# Fitting an antibody to an excisionase

We began with an antibody Fv set against a helix and the neighboring loops of an excisionase from Hyphomonadaceae. Every structure and outcome here was predicted by computer, not measured in a lab.

The target: MNTMTNNSQSTDSKLRPAFATIKDWVTISGISRSKTYELLNIGDLKAVRVGGRTLIDVEAGLDWLGQQPQWNGKS

The starting design, numbered sequentially along each chain: VH: EVQLQQSGAELVKPGASVKLSCTASGFLVYNNFIHWVKQRPEQGLEWIGRISLKFDSLKYDPKFQGKATITADTSSNTAYLQLSSLTSEDTAVYYCARLGATTYWGQGTTLTVSS VL: DIVLTQSQKFMSTSVGDRVSVTCKASQNIRKKLAWYQQKPGQSPKALIYSASNRQSGVPDRFTGSGSGTDFTLTISNVQSEDLAEYFCQQSESTLLTFGGGTKLEIK

Here is the predicted structure of the unmutated complex.
Amino acid sequence: MNTMTNNSQSTDSKLRPAFATIKDWVTISGISRSKTYELLNIGDLKAVRVGGRTLIDVEAGLDWLGQQPQWNGKS
Amino acid sequence: EVQLQQSGAELVKPGASVKLSCTASGFLVYNNFIHWVKQRPEQGLEWIGRISLKFDSLKYDPKFQGKATITADTSSNTAYLQLSSLTSEDTAVYYCARLGATTYWGQGTTLTVSS
Amino acid sequence: DIVLTQSQKFMSTSVGDRVSVTCKASQNIRKKLAWYQQKPGQSPKALIYSASNRQSGVPDRFTGSGSGTDFTLTISNVQSEDLAEYFCQQSESTLLTFGGGTKLEIK
């Protein structure tokens, strides 16, 4: 169990890859594999290819996720 | 009602430090990215950085590395901006904001650094 | 850094007119551009996100358009309360940047 209260001032960091496989990105973000590919195709998410693997730019992806609409909207 | 309420104006001497606060109502700081922005009349708007507690993610513009420290506290639902080694160049209005498709700005905090 | 240039620093118009505020990015930012309105003595207010989507509560006389490097905020049927500074902001980079602003005067 991780608590973020008083320790949020010190940035208690968990190690996180700067680039993630699709599988790890799904775990980090909660966005499905198929939606992830859709977002890559339209440029909302960023990735690089290394040896045939697609690696998601995690920081850019989290910034994109943080800009999405707040859930309680009707439109 | 969604609101970002910032702390009051500050008048401080060069060399001191100051910690500005930004308290959210109507949403949780834990679940959102909170950004800090500096505004001076001749320099316009400058993005300082942002924090996400949920993703344990913190980023600064390199120009503010070492000058600014962004933190947040879930129990008080408050984000903070600390500015150190203050000079006259730090005199500005500072905003906290939630940006993106659902955007809210705080009312701003005026910081004056004067001898 | 991605530089946003608003080439017109001041614009003057009359109630009922149509005015266009431009923003040019130094590189392709696709549609990751927002527009803000700041009235004198107030904090910024969001108008447009993702180049063309109006924020909730923003009148439909405000429209955003463009993609890539060239973007426009159009204010049709200008009202006296539209006296403000308008500025763009990009989020293609994780280092967010703002345009220099365009001050709109209403005659």

Heavy-chain F33 and F55 met the helix around target L62, while heavy-chain R50 and K59 paired with target D63 and E59. The third heavy-chain loop followed target Q67 to Q70, and the light chain reached target G43, D44 and K46. A script made each variant from the best design so far, the incumbent.

## The heavy chain along the helix

The first variant combined heavy-chain F33V and D56Q. F33 had rested against target L62, D63 and G66, while D56 grazed target S13, K14 and R16. The pair severely compromised predicted affinity. No reliable pose emerged, perhaps because valine covered too little of the helix, though either substitution could have been responsible.

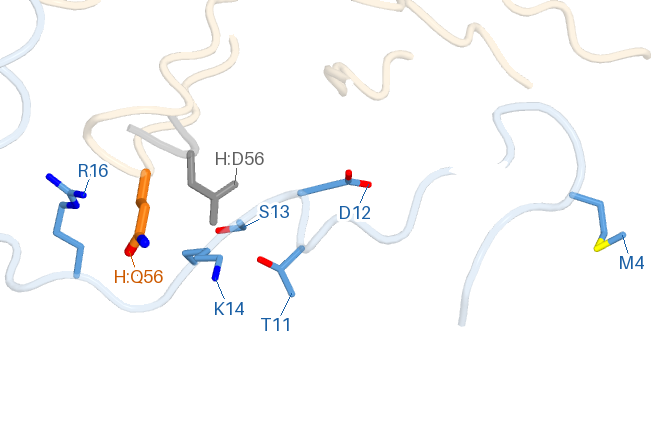
Heavy-chain D56Q near target S13, K14 and R16, with the old side chain gray, the new one orange and target residues blue. In every panel, a dashed line is a polar contact in that particular model; a bond that most other predictions lack is treated as absent in the text.

Heavy-chain R50N and K59E replaced the salt-bridge partners of target D63 and E59. The verdict: probably a far worse binder. It could not be placed with confidence. Removing positive charges and adding a negative one plausibly set up repulsion with this acidic patch.

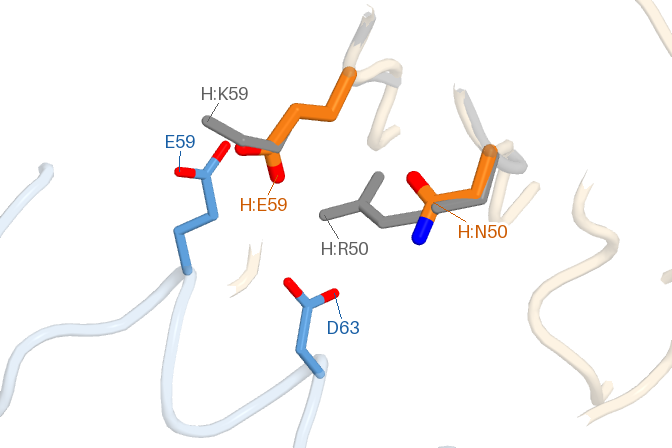
Heavy-chain R50N and K59E, laid onto the earlier design's pose, with target E59 and D63.

Next came heavy-chain R50Y and L58V. R50 had paired with target D63, while L58 had no consistent partner. Our calculations indicated that the pair strongly disfavored complex formation. The pose was uncertain, and the lost charge was a likely, though unisolated, cause.

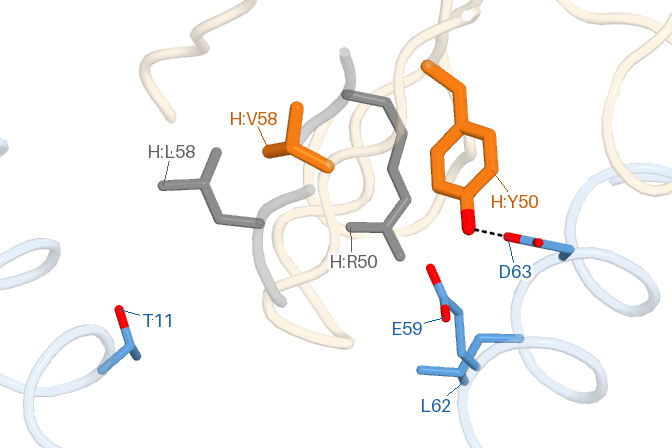
Heavy-chain R50Y and L58V with target E59, L62 and D63.

Heavy-chain K59R changed the partner of target E59, and heavy-chain L99S changed a residue that brushed target G66 and Q67. This variant was predicted to bind far worse than the incumbent, with no dependable pose. Charge was preserved, so arginine's bulk or lost loop support from leucine may have mattered.

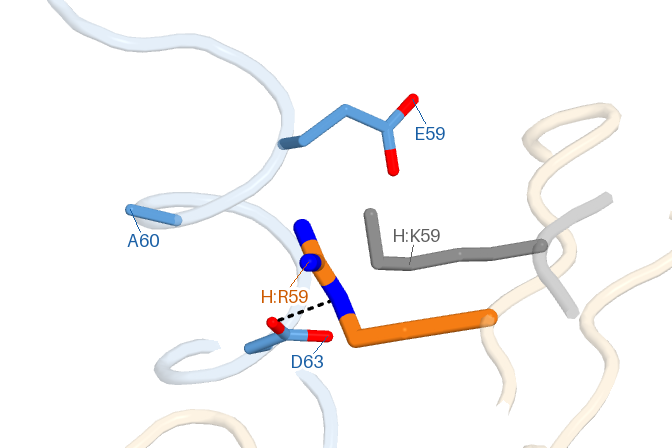
Heavy-chain K59R with target E59, A60 and D63.

## Both chains around the helix

Light-chain S91L and E92D altered a serine hydrogen-bonded to target Q67 and a glutamate holding target K46. The substitutions boosted predicted affinity, and this variant became the incumbent. L91 lay against Q67, while D92 kept the salt bridge and backbone hydrogen bond to K46. The pose shifted, bringing heavy-chain I51, D56 and L58 against target M4. Added nonpolar contact may have helped, but neither substitution could be credited alone.

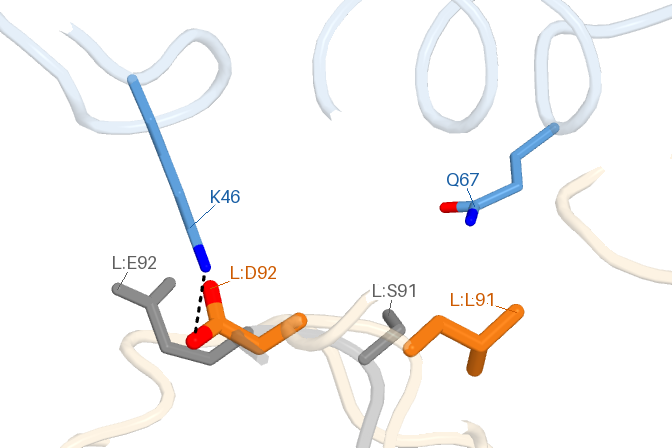
Light-chain S91L and E92D with target K46 and Q67.

Heavy-chain S57L came with light-chain R30N. S57 had skimmed target M4, Q9 and R16, and R30 had leaned on target G43. The result was probably a better binder, and both were carried forward. L57 settled against target E59 and L62, N30 hydrogen-bonded to the G43 backbone, and the packing against M4 vanished as the pose moved. Covering the greasy L62 or satisfying a polar backbone group could explain the gain.

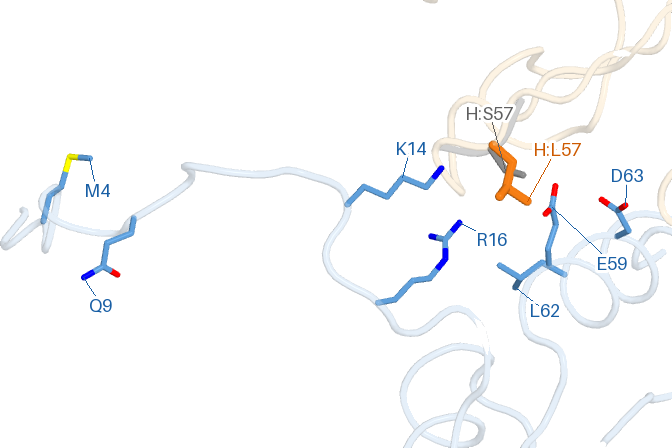
Heavy-chain S57L with target M4, R16, E59 and L62.

Heavy-chain R50Y returned, now with light-chain L91F. By then R50 bridged both target E59 and D63, and L91 touched target Q67. Our calculations indicated that the pair strongly disfavored binding. In a shifted pose, F91 still met Q67, but Y50 hardly reached either acid. Heavy-chain K59 regained its bridge to E59, which heavy-chain L57 no longer touched. Losing arginine was again the likely cost, although F91 could have contributed.

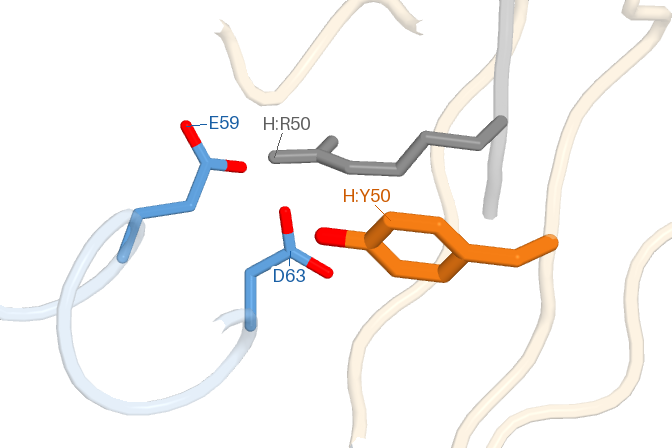
Heavy-chain R50Y with target E59 and D63.

## The interface rim and target Q67

Heavy-chain D56G removed a side chain that only grazed target S13 and R16. The variant was expected to bind about as well as the incumbent, which stayed. The pose moved and G56 just brushed target S10, suggesting that the aspartate had contributed little.

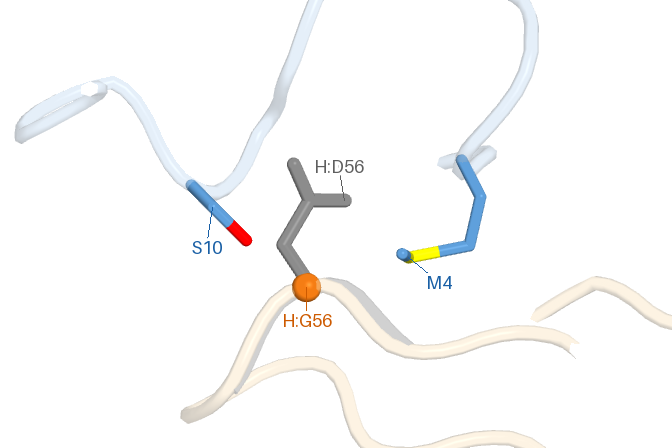
Heavy-chain D56G with target M4 and S10, the old binder laid onto the new pose.

Light-chain L91I swapped the leucine against target Q67 for its isomer. The substitution compromised predicted affinity. Isoleucine still touched Q67, so the contacts offered no explanation; branching nearer the backbone may have fitted less comfortably.

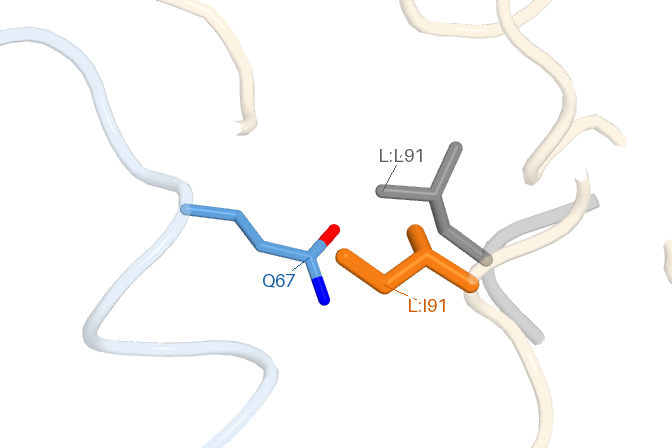
Light-chain L91I with target Q67.

Heavy-chain D56N neutralized the aspartate near target S13 and R16. This was probably a neutral change, and it was not kept. N56 met target K14, and light-chain T94 gained contact with target D63, but these additions apparently mattered little.

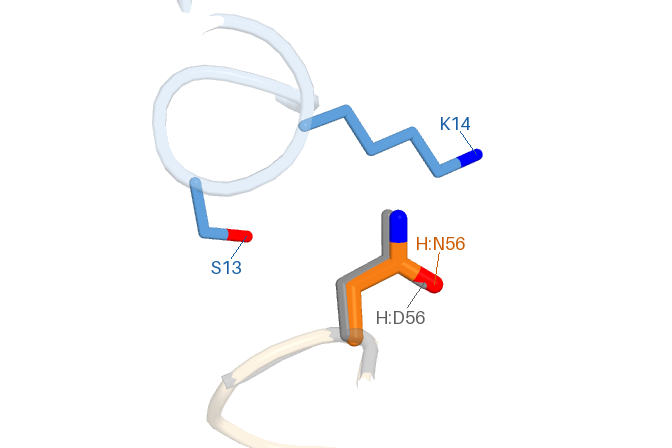
Heavy-chain D56N with target S13 and K14.

Heavy-chain G100H and light-chain S93M enlarged residues that lightly touched target Q67 and K46, respectively. By our calculations, the pair greatly disfavored complex formation. No trustworthy pose remained, possibly because one or both sites lacked room.

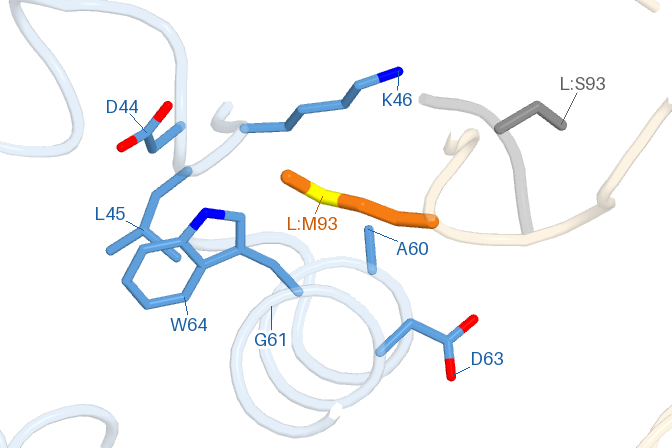
Light-chain S93M, laid onto the earlier design's pose, with target K46, A60, D63 and W64.

Light-chain L91P put proline in place of the leucine against target Q67. The variant was modelled as a far worse binder than the incumbent. P91 touched Q67 and made a backbone hydrogen bond to it, but the pose shifted. Light-chain S93 met target A60 and D63, while light-chain D92 lost its backbone bond to target K46 and light-chain T94 left target E59 and A60. Proline's rigid ring probably reshaped the loop.

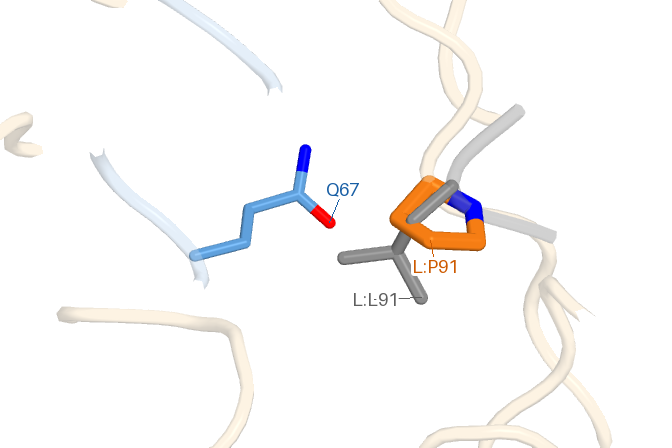
Light-chain L91P with target Q67, the old binder laid onto the new pose.

## The flanking loops

Heavy-chain F55L and A101G trimmed side chains that lay against target L62 and P69, respectively. The substitutions weakened predicted affinity. Their backbone hydrogen bonds to target R16 and Q67 survived, and L55 still met L62, but G101 lost P69. As the pose shifted, light-chain Y49 reached P69 and light-chain T94 reached target D63. Thinner packing or a floppier loop might explain the decline.

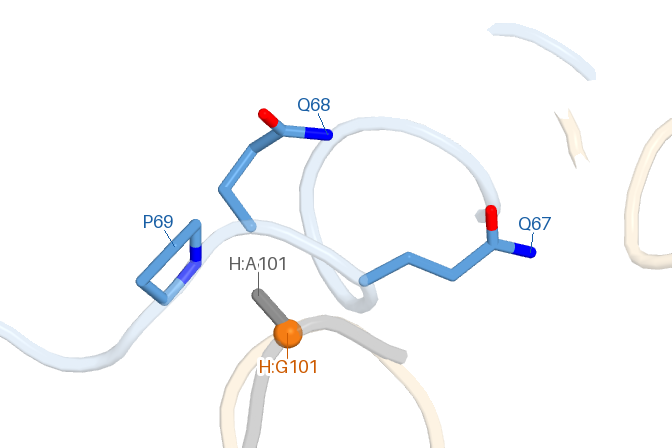
Heavy-chain A101G with target Q67, Q68 and P69.

Light-chain S93G removed a side chain that scarcely reached target K46. The call: probably neutral, so the incumbent stood. G93 had no lasting contact. In a shifted pose, heavy-chain K59 bridged to target E59 while light-chain T94 left target E59 and A60, changes that may have cancelled out.

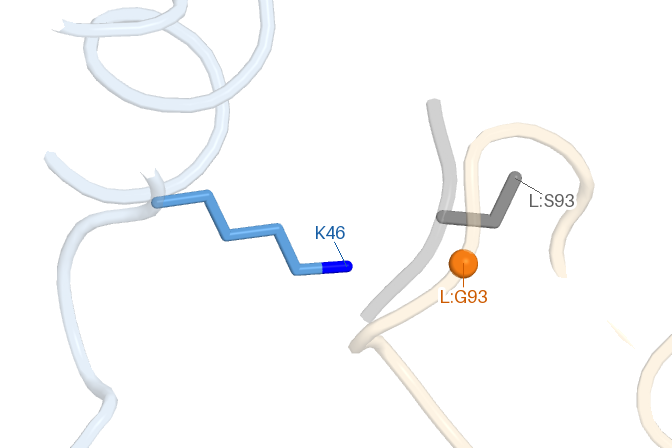
Light-chain S93G with target K46.

Heavy-chain Y104N replaced a tyrosine with no consistent target contact. Our calculations indicated that it favored complex formation, and it was kept. N104 made no regular contact either, but the pose moved: heavy-chain R98 hydrogen-bonded to target N72, and the light-chain L91 backbone to target Q67. The benefit was presumably indirect, through repositioning of the third heavy-chain loop.

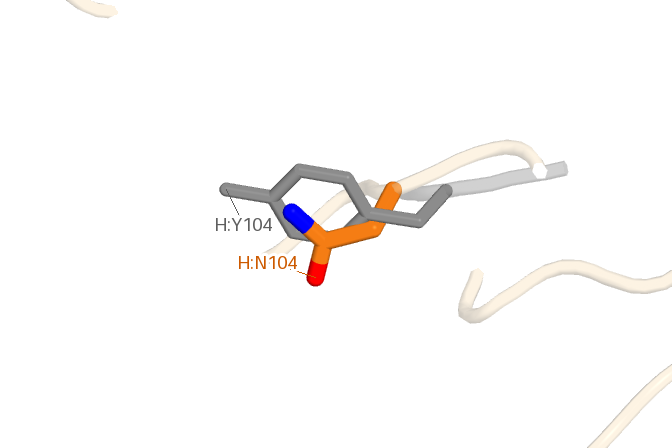
Heavy-chain Y104N, with no target residue close enough to be drawn.

## The whole interface

That variant was the best overall, predicted to bind far better than the start, with a confidently modelled interface. It carried heavy-chain S57L and Y104N and light-chain R30N, S91L and E92D.

Its sequence: VH: EVQLQQSGAELVKPGASVKLSCTASGFLVYNNFIHWVKQRPEQGLEWIGRISLKFDLLKYDPKFQGKATITADTSSNTAYLQLSSLTSEDTAVYYCARLGATTNWGQGTTLTVSS VL: DIVLTQSQKFMSTSVGDRVSVTCKASQNINKKLAWYQQKPGQSPKALIYSASNRQSGVPDRFTGSGSGTDFTLTISNVQSEDLAEYFCQQLDSTLLTFGGGTKLEIK

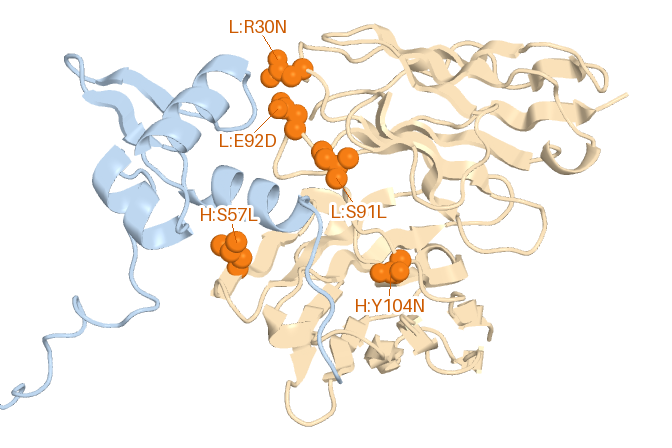
The final complex, with the target pale blue, the binder pale orange and side chains that differ from the start as orange spheres.

So what did this target want? The predictions favored arginine at heavy-chain 50, facing target E59 and D63, and hydrophobic cover for target L62 from heavy-chain F33, F55 and L57. Heavy-chain R98, A101 and T102 supplied hydrogen bonds along target Q67 to N72, helped indirectly by asparagine at heavy-chain 104. On the light chain, they favored leucine at 91 against target Q67, an acid at 92 for target K46, and hydrogen-bond donors at 30 and 32 for the backbone around target G43.

Heavy-chain 56 tolerated glycine or asparagine, and light-chain 93 tolerated glycine. The predictions argued against isoleucine or proline at light-chain 91. With less certainty, since the substitutions came in pairs, they also discouraged removing the charge of heavy-chain R50, shrinking heavy-chain F33, F55 or A101, and adding bulk at heavy-chain 100 or light-chain 93.